User: The target is an ABM domain-containing protein from Streptosporangiales: MYAVVRHYRTTPGAVEAMISAVDDEFADRVPQQVGAVLYSAVDTGDGTAITITVYEDEAAAVRSESTVGELQRDLGERFGVKETSAHRGQVVISRASEAIVRPVHARA

The starting nanobody is: EVQLVESGGGLVQPGGSLRLSCAASGFTSDNDQAGWFRQAPGQEREFVAWIHIFKPKTYYSDSAKGRFTISRDNAKNTVYLQMNSLKPEDTGVYFCAKFIRAPGTGYSTISWGQGTQVTVSS

Structure prediction before any mutation:
């Protein structure tokens, strides 16, 4: 398994709207299309967001790059999304509970 | 020619209301969207509200929720921003944006209007 953690900022005021749009429009299909086994979007509470994507292997992560770039451009035009950093690597330790398979949606 | 023309800005006292209009042609696809942004002098452009033209989806900034309502009149090709309970921090130039996502290609385009000035002061 191979993980990519991306940090983003948005245009001021847009984080919640961006996360809602991701949940509504992308979260169900895009992870499936790019071979991700886990996708999480995290609202940091400070005008930034984090995504945690775990792929079956590094090759799947590399193949996903064009799709991720198109998504970033779309959200960039609508919400001013900009990637501020990315960290990636081989997953060398992993444990998961069954709670991870239940969807979490942006609206509470 | 596709153009975005904002109107409805002006000077208003705190607690007042304004309705901004954006005349925008060329909405033809289920993926067509529009929004409002604002910019005060010396500050970054700030997200205000967003709407899908042919779907019942809207998004708001925290500062707009409960006070502003984005809406559309498709017969008039117009997007509105109803602004209630206005505050001095709402002062700025308000820009309309038109967003078109090409089906199946991942390409999108955004067009901006020239902006309309909103000033909230006593």
């Amino acid at each position: 398994m191979y993980a990519v953690v991306r940090h983003y900022r948005t245009t001021p005021g847009a984080v919640e709207a961006m996360i809602s749009a991701v949940d509504d429009e992308f979260a169900d299909r895009v992870p499936q299309q790019v071979g991700a086994v886990l996708y999480s979007a995290v609202d940091t509470g400070d005008g930034t967001a984090i995504t945690i994507t775990v792929y079956e292997d590094e090759a799947a992560a590399v193949r996903s790059e064009s799709t991720v770039g198109e998504l970033q451009r779309d959200l960039g035009e609508r919400f001013g999304v900009k990637e501020t950093s990315a960290h990636r690597g081989q997953v060398v330790i992993s444990r998961a509970s069954e709670a991870i398979v239940r969807p979490v949606h942006a609206r509470a | 020619e596709v153009q975005l023309v904002e109107s409805g800005g002006g000077l208003v006292q705190p607690g007042g209301s304004l309705r901004l209009s954006c005349a925008a042609s060329g909405f033809t696809s289920d993926n067509d969207q529009a929004g409002w942004f604002r910019q005060a002098p010396g500050q970054e452009r700030e997200f205000v509200a967003w709407i899908h033209i042919f779907k019942p989806k809207t998004y708001y900034s925290d500062s707009a929720k409960g006070r502003f309502t984005i809406s559309r009149d498709n017969a008039k090709n117009t997007v509105y921003l109803q602004m209630n309970s206005l505050k001095p921090e709402d002062t700025g130039v308000y820009f309309c944006a038109k967003f078109i996502r090409a089906p199946g290609t991942g390409y999108s385009t955004i067009s901006w209007g020239q902006g309309t000035q909103v000033t909230v002061s006593s």

How does it sit on the target?

Reply: With each chain numbered sequentially, binder CDR2 lies against the helical stretch from target A17 to E25, while CDR3 meets target D74, E77 and R78, also helical. The framework touches the target around T11 to A17. All structures and outcomes here are computed predictions, so real binding may differ.

User: What does S108E do?

Reply: Predicted binding is much weaker. Binder S108, in CDR3, hydrogen bonds to target E77, and with glutamate there is no reliable pose. A negative charge placed beside E77 probably turns attraction into repulsion.

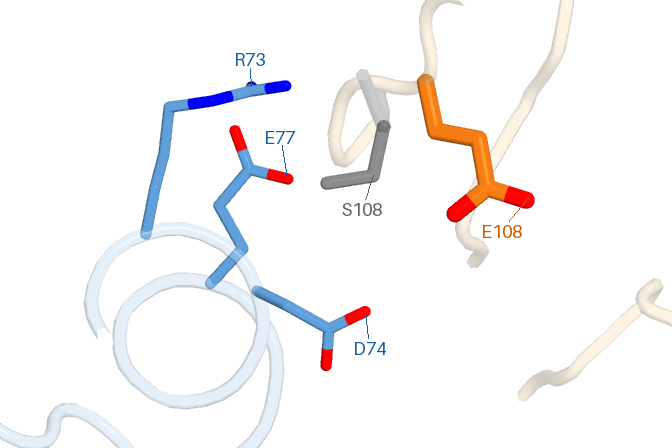
S108E is laid onto the earlier pose, with the old side chain gray, the new one orange and target R73, D74 and E77 blue. In every panel, a dashed line is a polar contact in that particular model; the text goes by what most predictions agree on, which may be fewer bonds.

User: What about Y59N, in CDR2?

Reply: This variant is a far poorer predicted binder. Binder Y59 rests on target A17, S20 and A21 and hydrogen bonds to D24 and E25. Asparagine yields no dependable complex, plausibly because it is too short to do both jobs.

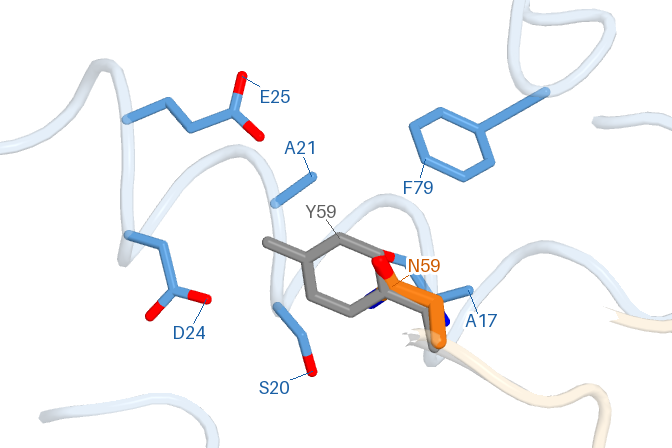
Y59N is overlaid on the earlier pose near target A17, S20, A21, D24 and E25.

User: And K57H?

Reply: It is strongly disfavored by the calculation. Binder K57, in CDR2, only grazes target D24 and E25, yet histidine leaves the placement uncertain. Losing a positive charge near these acids may matter more than the light contact suggests.

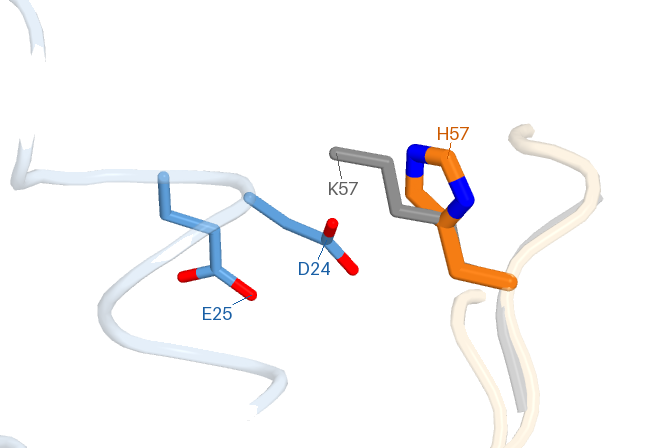
K57H is placed on the earlier pose beside target D24 and E25.

User: How does K57R compare?

Reply: Predicted affinity increases over the start, making this the running best. Arginine brushes target D24 and E25 just as lysine does, so the contacts don't explain the gain. It does preserve the positive charge that histidine largely lacks.

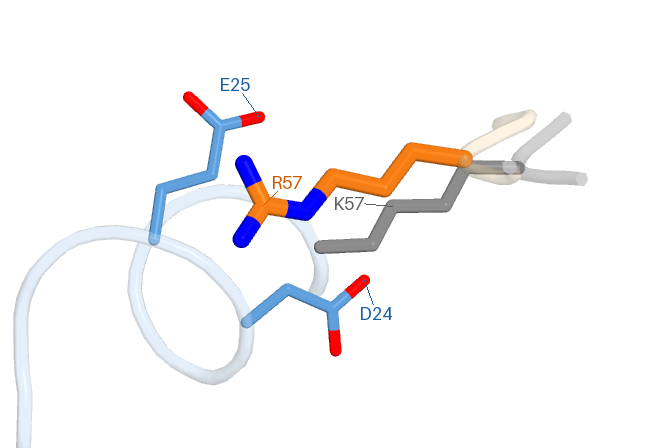
K57R is shown with target D24 and E25.

User: With R57 in place, what does F99L do?

Reply: The variant is expected to be a much weaker binder. Binder F99, in CDR3, lies against target D74, E77 and R78, and leucine gives no trustworthy pose. A broad, flat ring may cover these side chains better than a branched one can.

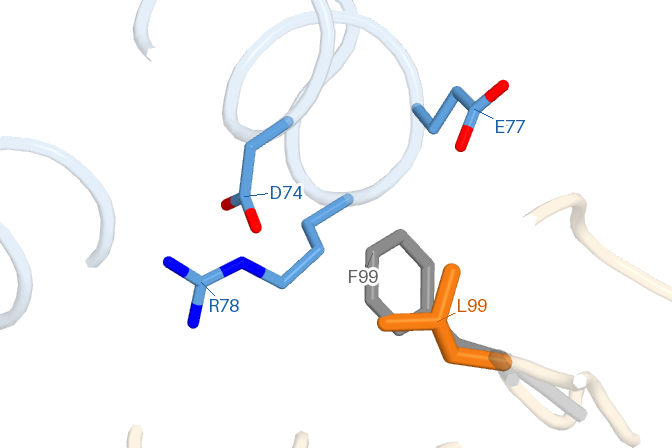
F99L is laid onto the earlier pose by target D74, E77 and R78.

User: What happens with H52F?

Reply: Predicted affinity decreases sharply. Binder H52, in CDR2, hydrogen bonds to target E25, whereas the variant has no convincing placement. Phenylalanine keeps a ring but cannot make that bond, which may leave the acid short of a partner.

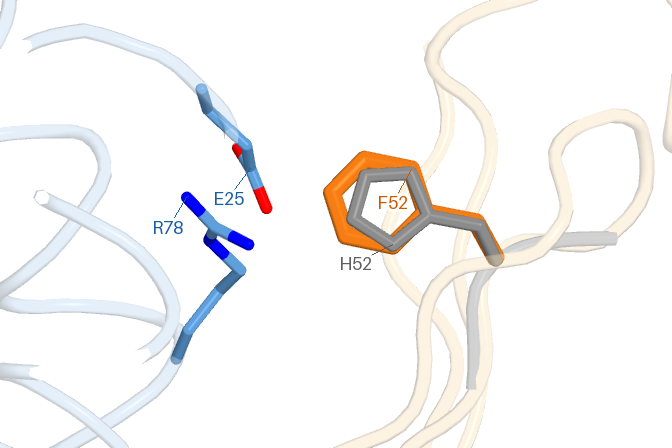
H52F is overlaid on the earlier pose with target E25 and R78.

User: And Y59S?

Reply: Predicted binding is far weaker. In the running best, binder Y59 covers target A17, S20, A21 and D24 and bonds to D24 and E25. Serine produces no reliable pose, suggesting that a hydroxyl is little use without the ring's reach and surface.

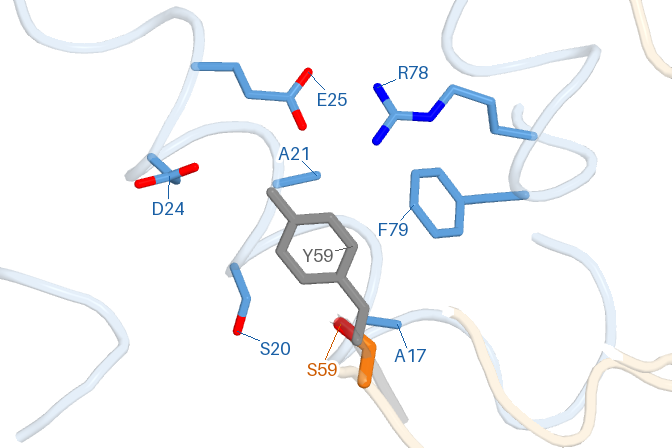
Y59S appears among target A17, S20, A21, D24 and E25.

User: What about binder Q33D, in CDR1?

Reply: The calculation heavily disfavors it. Binder Q33 hydrogen bonds to target R78, and although aspartate might seem a natural partner for arginine, the complex becomes uncertain. It may be too short, or be repelled by the target's nearby acids.

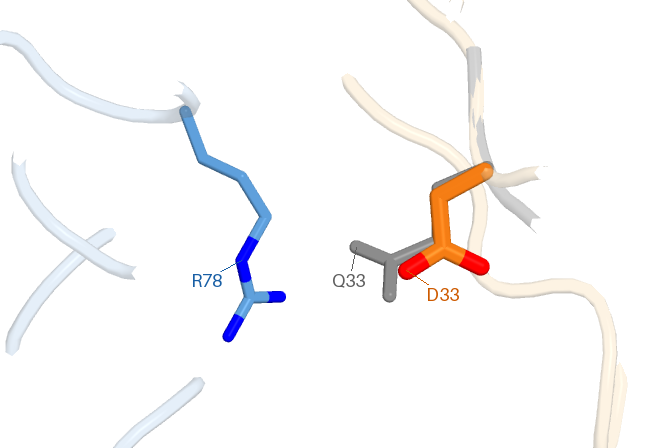
Binder Q33D is placed on the earlier pose beside target R78.

User: How does F99A fare?

Reply: It is a much poorer predicted binder. Alanine removes the ring that meets target D74, E77 and R78, and no dependable pose remains. As with leucine, lost packing is the likely cause.

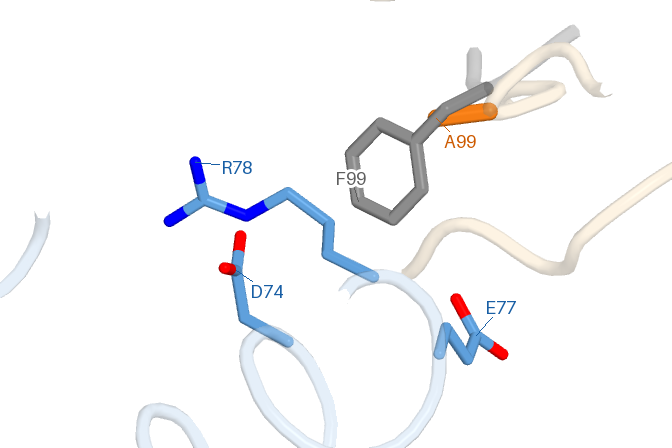
F99A is overlaid on the earlier pose near target D74, E77 and R78.

User: What does G106F do?

Reply: This variant is expected to be a stronger binder, so K57R/G106F becomes the running best. Binder G106, in CDR3, has no lasting contact, whereas phenylalanine nestles against target R29, V30, Q33, T67 and L71, probably burying nonpolar surface.

The pose also shifts. Binder Q33 gains a hydrogen bond to target E25, and binder W50 gains one to the backbone of target R78. Binder F37 moves from target T11 to R78, while binder E44 and E46 leave target P12. The benefit may therefore extend beyond the ring's own contacts.

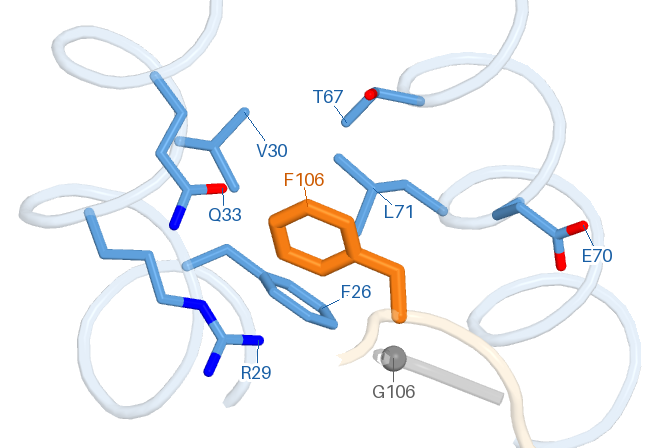
G106F is shown with the old binder laid onto the new pose, amid target R29, V30, Q33, T67 and L71.

User: On that background, what about R101Y?

Reply: Predicted affinity decreases. Binder R101, in CDR3, forms salt bridges with target E25 and D74 and touches F26, despite lying close to target R29 and R78. Tyrosine only packs against and hydrogen bonds to D74. Binder F99, F106 and Y107 gain contacts, but these apparently cannot replace a charge linking two acids.

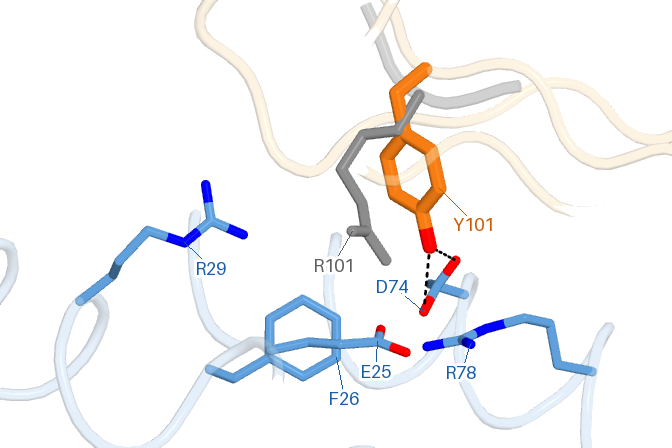
R101Y is shown with target E25, F26, R29, D74 and R78.

User: What does F99L do now that F106 is present?

Reply: Predicted binding is again much weaker. Binder F99 here rests on target D74 and R78, and leucine leaves the placement unresolved. The added ring at 106 does not seem to make this one dispensable.

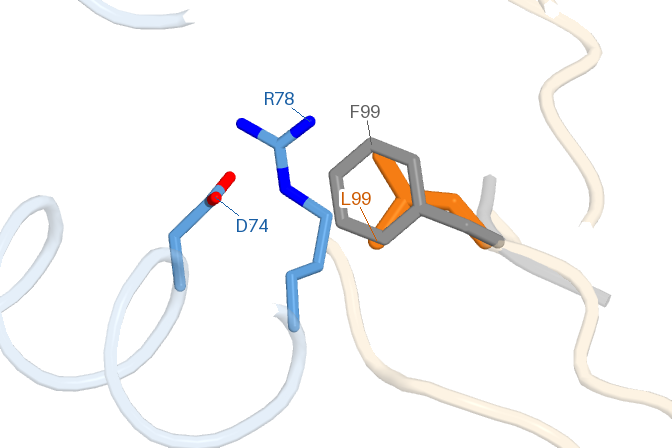
F99L is laid onto the earlier pose beside target D74 and R78.

User: And Y59H?

Reply: It is a poorer predicted binder. Histidine keeps the contact with target S20 but loses tyrosine's packing against A21 and D24 and its bonds to D24 and E25. Binder H52 also loses its bond to target E25. The smaller ring probably cannot span this patch.

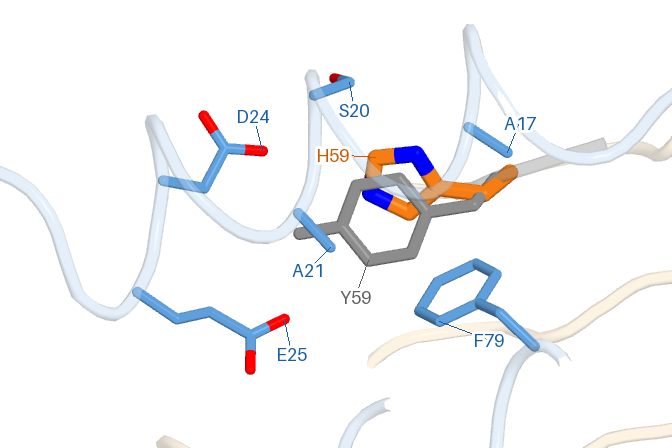
Y59H appears with target S20, A21, D24 and E25.

User: What happens with I110T?

Reply: Predicted binding is essentially unchanged, and the running best keeps I110. Both CDR3 side chains touch target E77, and threonine adds a hydrogen bond to it. That bond may merely replace one with water.

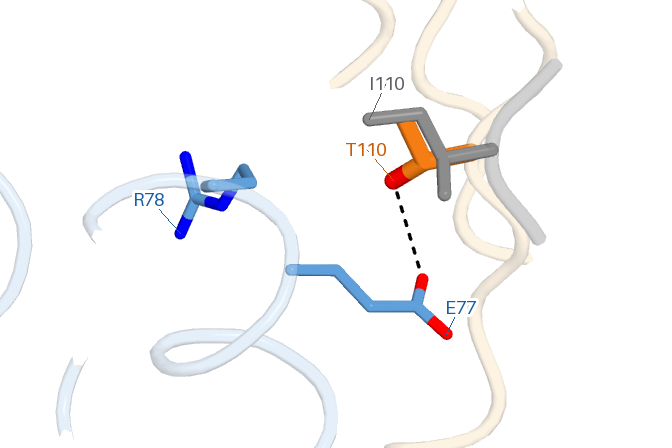
I110T is shown beside target E77 and R78.

User: How about N31E?

Reply: The calculation favors it, and it joins the running best. Binder N31, in CDR1, skims target E25 and R29, while glutamate makes no persistent contact. Elsewhere, the backbone of binder T105 gains a hydrogen bond to target R29, and binder R57 loses a salt bridge it has with target D24 in K57R/G106F. The contacts offer no clear explanation, though longer-range attraction to R29 is possible.

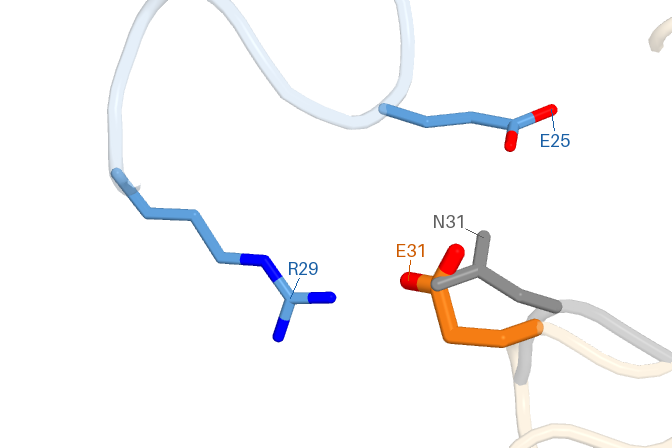
N31E is shown near target E25 and R29.

User: What does W50Y do?

Reply: This variant is expected to be a weaker binder. At this CDR2 position, both rings lie on target R78 and F79 and hydrogen bond to the R78 backbone. Binder F99 loses contact with target D74, and a backbone bond of binder S108 switches from target R73 to D74. Binder R57 regains its bridge to target D24, and binder F106 adds a backbone bond to target E70. These mixed changes don't settle the cause, but tryptophan may fill the space better.

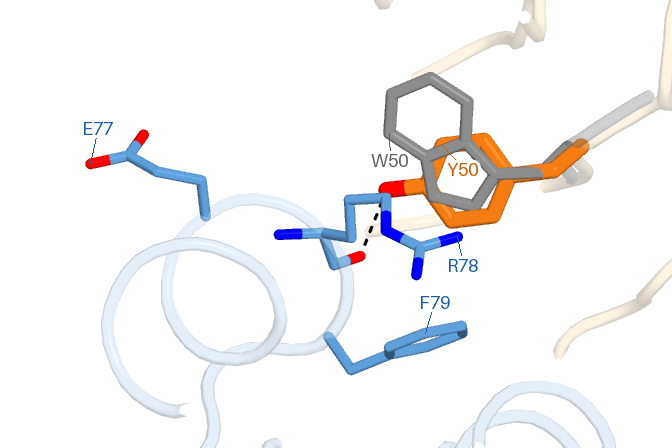
W50Y appears with target E77, R78 and F79.

User: Which design is best overall?

Reply: N31E/K57R/G106F, a far better predicted binder than the start: EVQLVESGGGLVQPGGSLRLSCAASGFTSDEDQAGWFRQAPGQEREFVAWIHIFKPRTYYSDSAKGRFTISRDNAKNTVYLQMNSLKPEDTGVYFCAKFIRAPGTFYSTISWGQGTQVTVSS

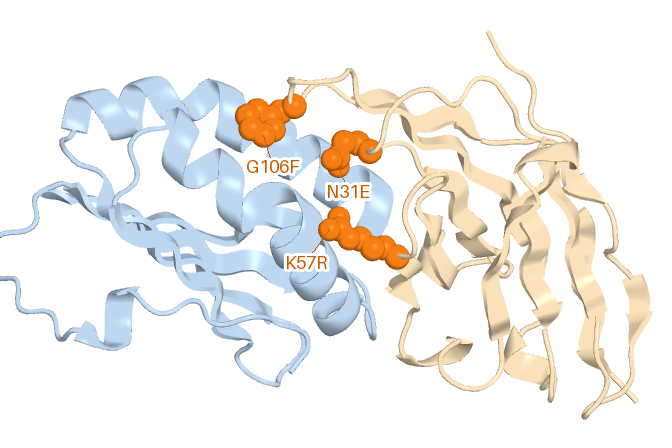
The whole final complex shows the target in pale blue and the binder in pale orange, with the N31E, K57R and G106F side chains as orange spheres.

User: What does this target want from a binder?

Reply: The predictions favor large aromatic side chains against its helices: binder F106 on the patch around target V30 and L71, binder F99 across target D74 and R78, and binder W50 on target R78 and F79. At binder position 59, they favor tyrosine, which both packs and reaches target D24 and E25.

The target's acids appear to want hydrogen bond donors and positive charge. Binder Q33, H52 and R101 converge on target E25, with R101 also bridging to target D74. Binder R57 and E31 are favored for less clear reasons, and position 110 accepts isoleucine or threonine.

The calculation disfavors mutations that shrink or remove the rings at binder positions 50, 59 and 99, put acids at 33 or 108, remove the donor at 52, or give up the positive charge at 57 or 101.